User: How can a binder grip a surface where exposed aromatic rings and prolines lie among acidic side chains? The target is a DUF2513 domain-containing protein from Anaerotignum, and the design is a 92-residue helical minibinder.

Target: MKLDLNCVRDILSTINDYAEPMYLPPDEFCKLLPEYNRSEILYCCRRLHEGNFLNVYFVELPDSFPYEVPRISYIGDLTFQGHEFLASIQEPDVWKRILSLFGKGCFASLKVVSELASSLTLEVLKAKINLGS

Starting design: GINGLTPEEFRRKILRKVLEEARREGISREDYRIWASATADLSKAVYFIVELLRAGRRGKQLRILERHARKLAKKVRRLRREAIRRARARRR

Here is the predicted structure of the unmutated complex.
Amino acid sequence: MKLDLNCVRDILSTINDYAEPMYLPPDEFCKLLPEYNRSEILYCCRRLHEGNFLNVYFVELPDSFPYEVPRISYIGDLTFQGHEFLASIQEPDVWKRILSLFGKGCFASLKVVSELASSLTLEVLKAKINLGS
Amino acid sequence: GINGLTPEEFRRKILRKVLEEARREGISREDYRIWASATADLSKAVYFIVELLRAGRRGKQLRILERHARKLAKKVRRLRREAIRRARARRR
């Protein structure tokens, strides 16, 4: 399954805009993103979790029998890195460049995408500082 | 944390009690896994409910988690009863 960066941003925005700390079961979380199907949302949540952008809680399997990928039990809050990633891709120029490089079918890890987004954000900031100096 | 325990410590304490009872009653490994897994999920829900209450958050999410936890609690009790019943039937 290819990574849809629009779904990733919409997940980050939805969690960031939630009025309180998030601890939603996956089916309740998916109701907040009706434009995407459940498997796509949860795929993106797993990739965000692997990149350390999102706290995700899994069903525990209590012994040495873990052949299956554990199911998600709850969707949690953004990490500090998750907030930084969202902030960088909320800049329209940064987002536009990210989409042009990776598109909707991104094979790069979200760590790589986040590092690029940070670099592009820094370029914009440096341009503003130079104009103000 | 709950009673001064981290989330991991709280979960570990509850799951230890489940394992001890499973051994005493002779509950099968399969029944233990299903019961323990549901119990761990319930313990997370309880922890999150307490965190929301301590933060003064009494909105829609709290109601969702309380409903979810009630469903899980019923499931945990049923799984435990069925596991014990099956274990006792094997001993007869």

Advisor: It has to cover the nonpolar parts of these strands and loops while leaving polar groups with either water or a partner. The structures and binding effects here are all computed, and none of these binders has been made or assayed. Each variant is compared with the reference, meaning the best design so far.

User: What does R11M do to the starting design?

Advisor: It is predicted to boost binding and becomes the reference. In helix 1, Arg11 forms a salt bridge with target Glu60, whereas Met11 only grazes Glu60 and Phe58. Other contacts shift: binder Pro7 reaches target Tyr57, and binder Arg33 and Ala36 meet target Leu61, while some contacts with target Glu60 and Pro62 disappear. The benefit may come from this resettling.

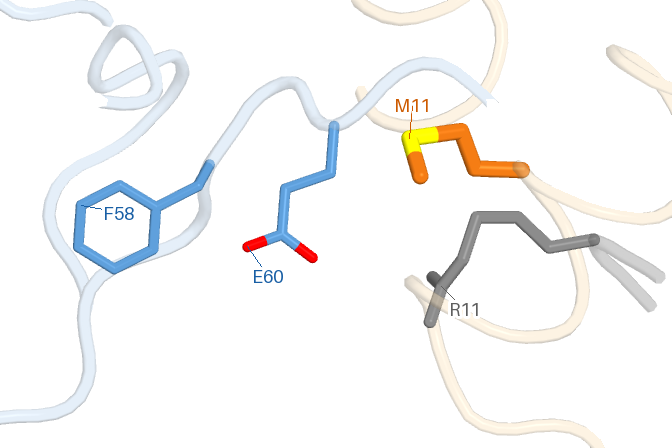
R11M beside target Phe58 and Glu60, with the old side chain gray, the new one orange and target residues blue. These views use one predicted model apiece and draw its polar contacts as dashes; a bond that most other predictions lack is treated as absent in the text.

User: What about R29K with Q61R?

Advisor: The pair is expected to reduce affinity and is dropped. Arg29 in helix 2 makes a salt bridge and a backbone hydrogen bond with target Asp63; lysine keeps the charge but neither interaction. In helix 3, Arg61 gains a salt bridge to target Glu20 but loses glutamine's hydrogen bonds to target Tyr18 and Tyr23. Either substitution could be responsible.

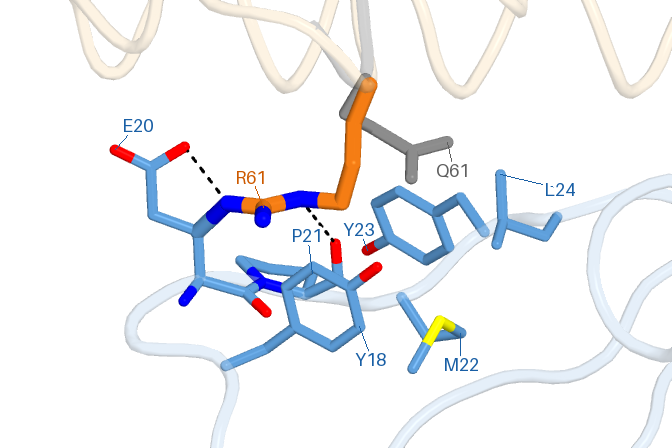
Q61R with target Tyr18 and Glu20 through Leu24.

User: And L62R?

Advisor: Predicted binding is about the same, so the reference stays. Leu62 in helix 3 only brushes target Glu20, and arginine finds no lasting partner despite the nearby acid.

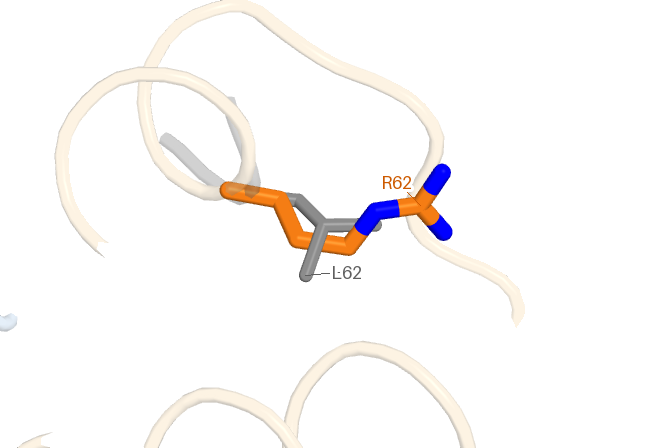
L62R, with no target residue close enough to be drawn.

User: How does R57K fare?

Advisor: Affinity is expected to hold level, and the substitution is not kept. Both side chains rest against target Pro21 from a binder loop, which suggests that either hydrocarbon stem serves.

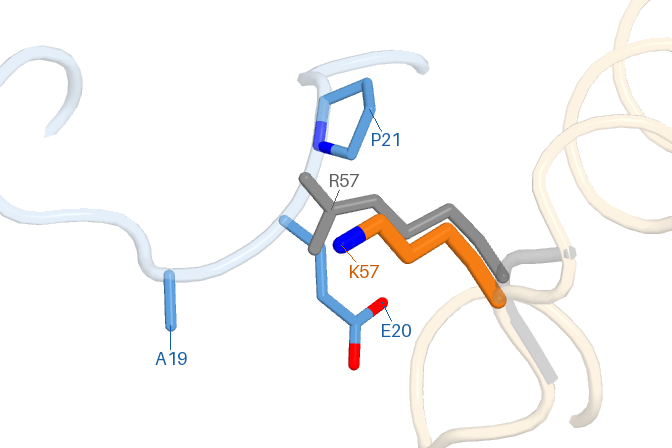
R57K near target Ala19, Glu20 and Pro21.

User: What happens with P7D and R29Q together?

Advisor: This variant is predicted to bind worse and is set aside. Asp7 in helix 1 loses proline's contact with target Tyr57. Gln29 gives up arginine's hold on target Asp63 and Phe65, and binder Arg33 loses its own salt bridge to Asp63. Loosening that acidic loop is a plausible cost, though it cannot be separated from the change at position 7.

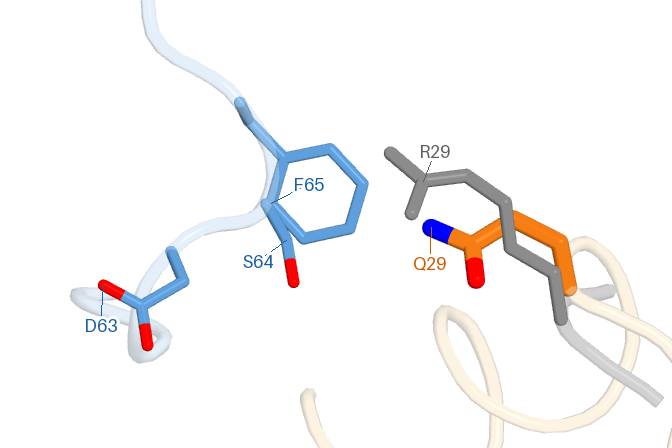
R29Q with target Asp63, Ser64 and Phe65.

User: And A40P with L52M?

Advisor: They are predicted to diminish binding sharply, and neither is kept. In the reference, these helix 2 residues touch the target, Ala40 at Val59 and Leu52 at Pro21 and Tyr23. The variant cannot be placed reliably on the target, so its contacts are unknown. Proline lacks the amide hydrogen a helix needs and may distort helix 2, but L52M could also contribute.

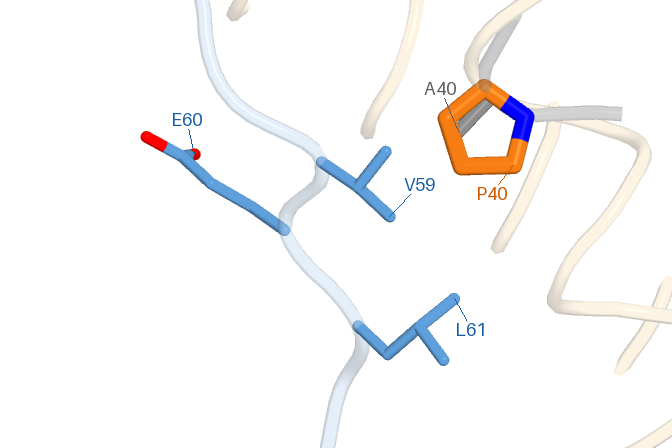
A40P near target Val59, Glu60 and Leu61.

User: What does Q61M do?

Advisor: It is expected to enhance affinity and joins R11M in the reference. Glutamine's hydrogen bonds to target Tyr18 and the Tyr23 backbone go, while the main-chain bond to target Glu20 stays. Methionine still lies against target Glu20, Tyr23 and Leu24, and adds Met22. A flexible nonpolar chain probably suits this loop because it costs less to strip of water than an amide.

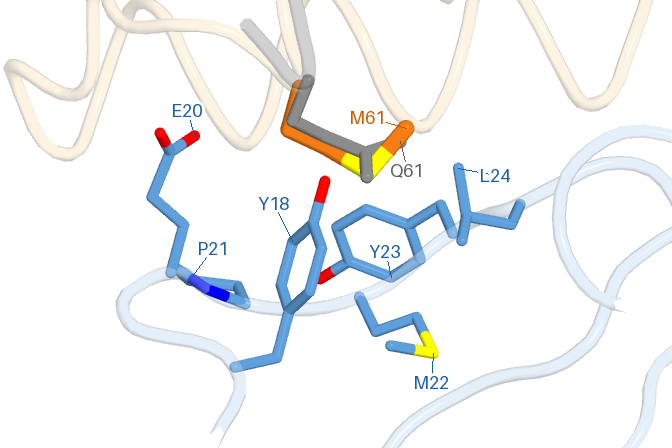
Q61M among target Tyr18 and Glu20 through Leu24.

User: How about L15I with M61H?

Advisor: Much worse binding is predicted, so the reference stands. In helix 1, Ile15 keeps leucine's contact with target Pro62 but loses target Leu61. Binder His61 hydrogen-bonds to the backbone of target Pro21 and Tyr23, yet no longer covers Leu24. The new bonds may not repay the lost nonpolar contact, although neither substitution is isolated.

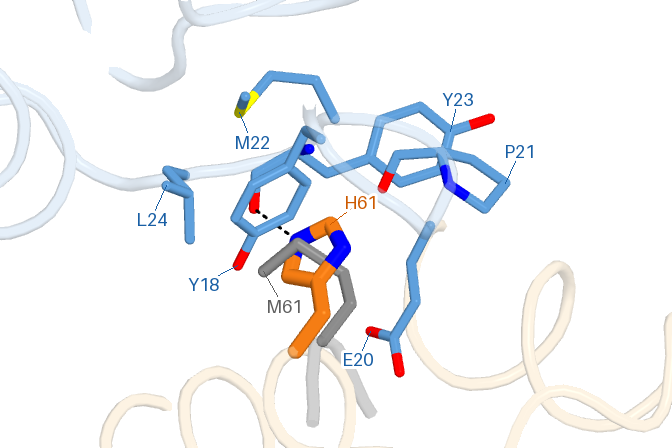
M61H with target Tyr18 and Glu20 through Leu24.

User: What is the effect of F48I?

Advisor: It is expected to reduce affinity greatly and is discarded. From helix 2, Phe48 spans target Tyr23, Tyr57 and Tyr74, whereas isoleucine reaches only Tyr23. Binder Pro7, Leu15 and Ala40 also lose contacts. A short, branched side chain apparently cannot replace a broad ring here, even with new polar contacts to target Ser73 and Glu28 elsewhere.

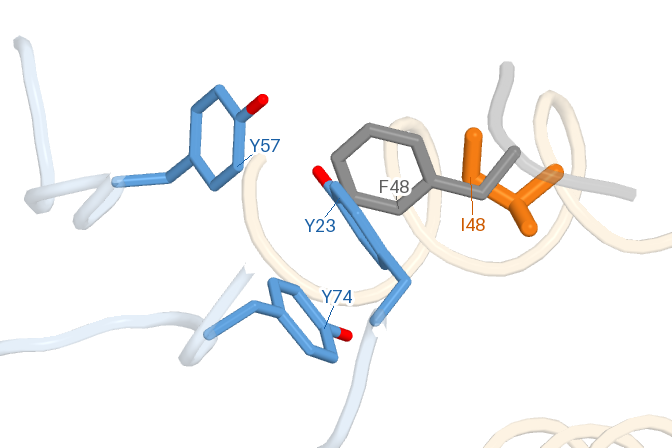
F48I facing target Tyr23, Tyr57 and Tyr74.

User: And K44I?

Advisor: No clear change in binding is predicted, and the reference remains. Lys44 in helix 2 lies along target Tyr57 and Tyr74 and hydrogen-bonds to the Phe58 backbone. Isoleucine retains only the Tyr74 contact. Gains elsewhere may compensate: binder Asp41 bonds to target Ser73, and binder Met61 meets target Tyr18.

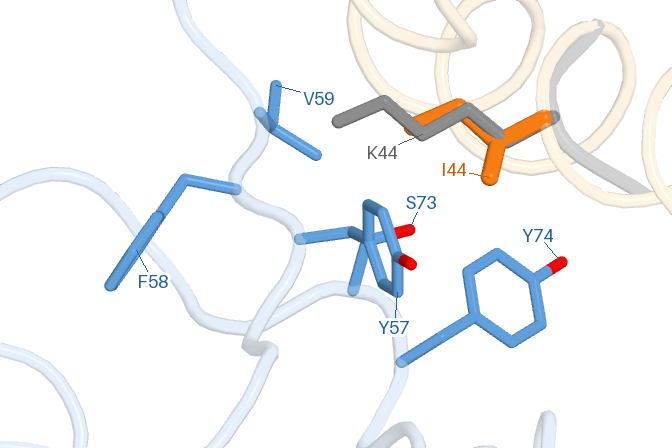
K44I with target Tyr57, Phe58, Val59, Ser73 and Tyr74.

User: What about R29H?

Advisor: Expected affinity hardly moves, so Arg29 stays. Histidine only skims target Asp63, losing arginine's salt bridge and hydrogen bond. The contacts do not explain this tolerance, which cautions against blaming position 29 alone for the earlier paired results.

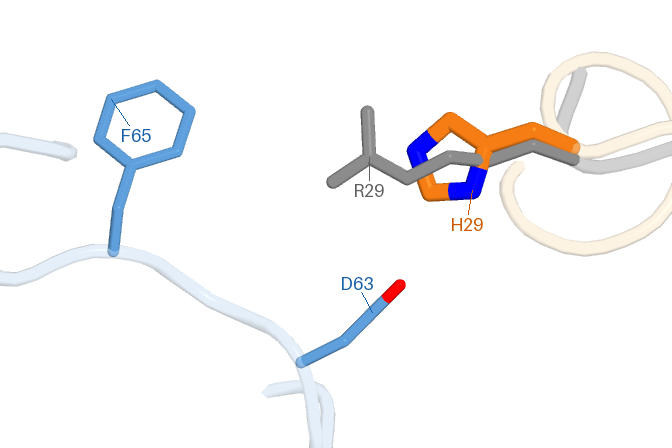
R29H near target Asp63 and Phe65.

User: How does A36L compare?

Advisor: It is predicted to bind about equally and is not adopted. Ala36 in helix 2 sits against target Leu61, while the larger leucine makes only glancing contact with Leu61 and Pro62. Binder Tyr32 gains a hydrogen bond to target Asp63, with no evident net benefit.

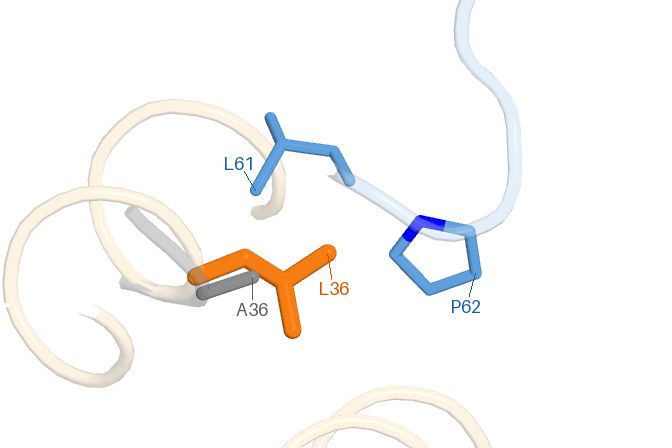
A36L beside target Leu61 and Pro62.

User: And R33V?

Advisor: Modelled binding is essentially unchanged, leaving the reference in place. Valine preserves this helix 2 position's contact with target Leu61 but drops arginine's salt bridges to target Asp63 and Glu68. Hydrogen bonds from binder Arg29 and Ser37 also go. Such polar pairings may be worth little where water competes for them.

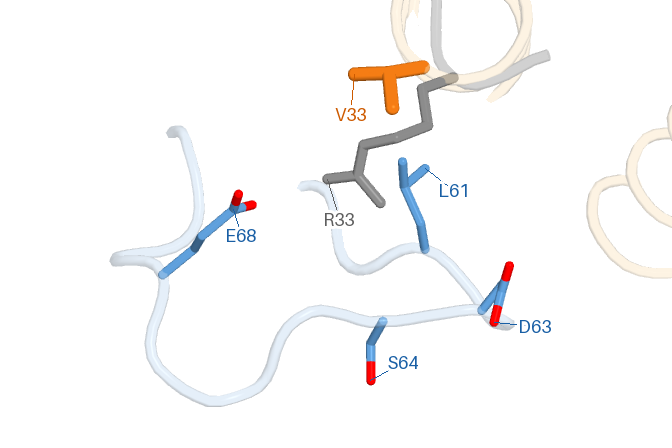
R33V with target Leu61, Asp63, Ser64 and Glu68.

User: What do V18L and K44Y do together?

Advisor: This variant is predicted to bind better, and both substitutions enter the reference. Tyr44 keeps lysine's contacts with target Tyr57 and Tyr74 and the hydrogen bond to the Phe58 backbone, and also presses against Phe58 and Ser73. Elsewhere, binder Glu8, Arg12 and Tyr32 engage target Tyr57, Glu60 and Pro62, respectively. Unlike isoleucine, tyrosine offers a broad face and a hydrogen-bond donor, a plausible source of the gain. Position 18 in helix 1 has no stable target contact before or after, but leucine could help indirectly.

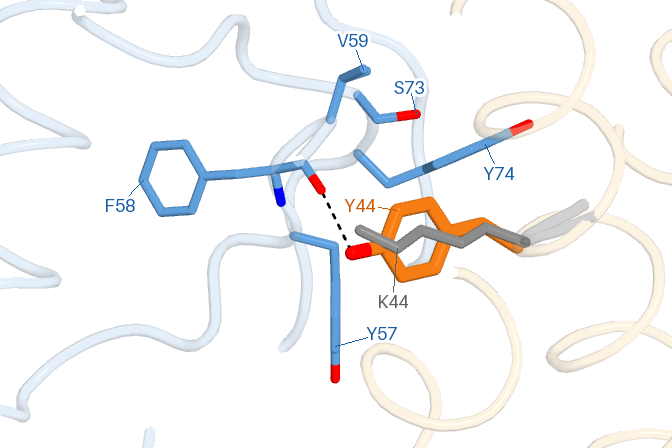
K44Y with target Tyr57, Phe58, Val59, Ser73 and Tyr74.

User: What about P7L?

Advisor: Similar affinity is expected, so Pro7 is retained. Either residue touches target Tyr57. New contacts from binder Ala36 and Leu65 may offset those lost by binder Glu8, Met11 and Arg12.

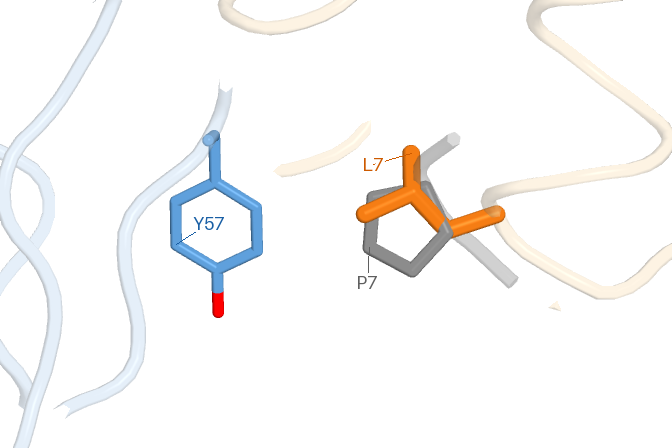
P7L beside target Tyr57.

User: And Y32F with H68R?

Advisor: Binding is predicted to stay much the same, and neither is carried forward. In helix 2, Phe32 keeps tyrosine's contact with target Pro62 and adds Asp63. In helix 3, Arg68 behaves like histidine, lying against target Pro25 and Tyr74 and hydrogen-bonding to the latter. Both seem to preserve the existing roles.

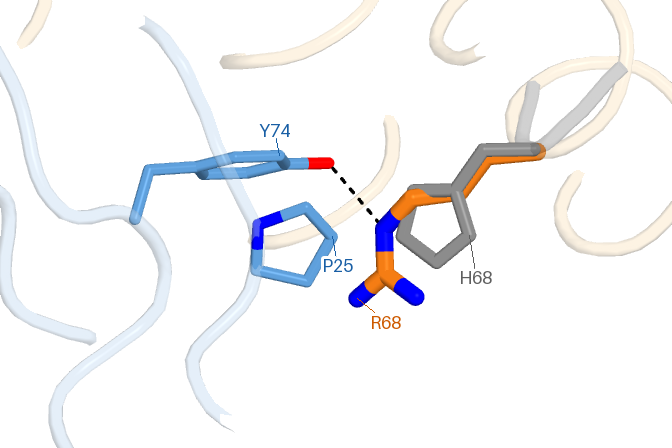
H68R with target Pro25 and Tyr74.

User: Which design is best overall?

Advisor: The one carrying R11M, V18L, K44Y and Q61M. It is predicted to bind far better than the start, with a confidently modelled interface.

Final design: GINGLTPEEFMRKILRKLLEEARREGISREDYRIWASATADLSYAVYFIVELLRAGRRGKMLRILERHARKLAKKVRRLRREAIRRARARRR

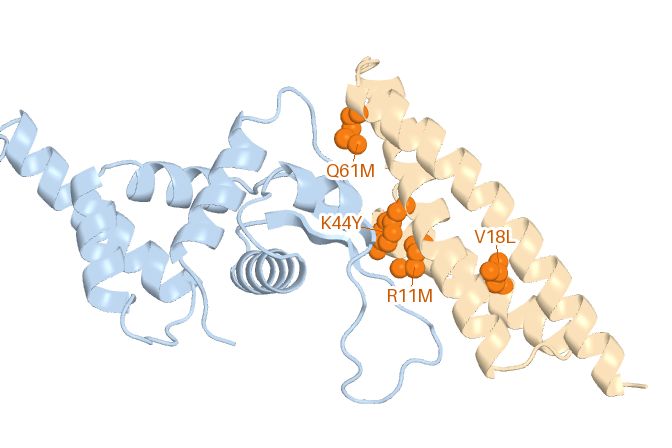
The whole final complex, with the target pale blue, the binder pale orange and side chains that differ from the start as orange spheres.

User: What does this target want from a binder?

Advisor: The predictions favor aromatic side chains against its tyrosines. The clearest case is phenylalanine at binder position 48, spanning target Tyr23, Tyr57 and Tyr74. Tyrosine at 44 extends that cover and bonds to the target backbone, though its gain appears only alongside V18L. Methionine is favored over glutamine at 61, against the target loop from Glu20 to Leu24, and over arginine at 11, perhaps indirectly.

Charge seems less decisive. Binder Arg29 and Arg33 pair with the acidic loop around target Asp63, but each can be replaced singly with little predicted effect, and adding arginine at 62 brings no clear gain.

The predictions argue against trading the ring at 48 for isoleucine. With less certainty, because these substitutions come in pairs, they favor keeping Leu15 and Leu52 and avoiding proline at 40, aspartate at 7, and arginine or histidine at 61.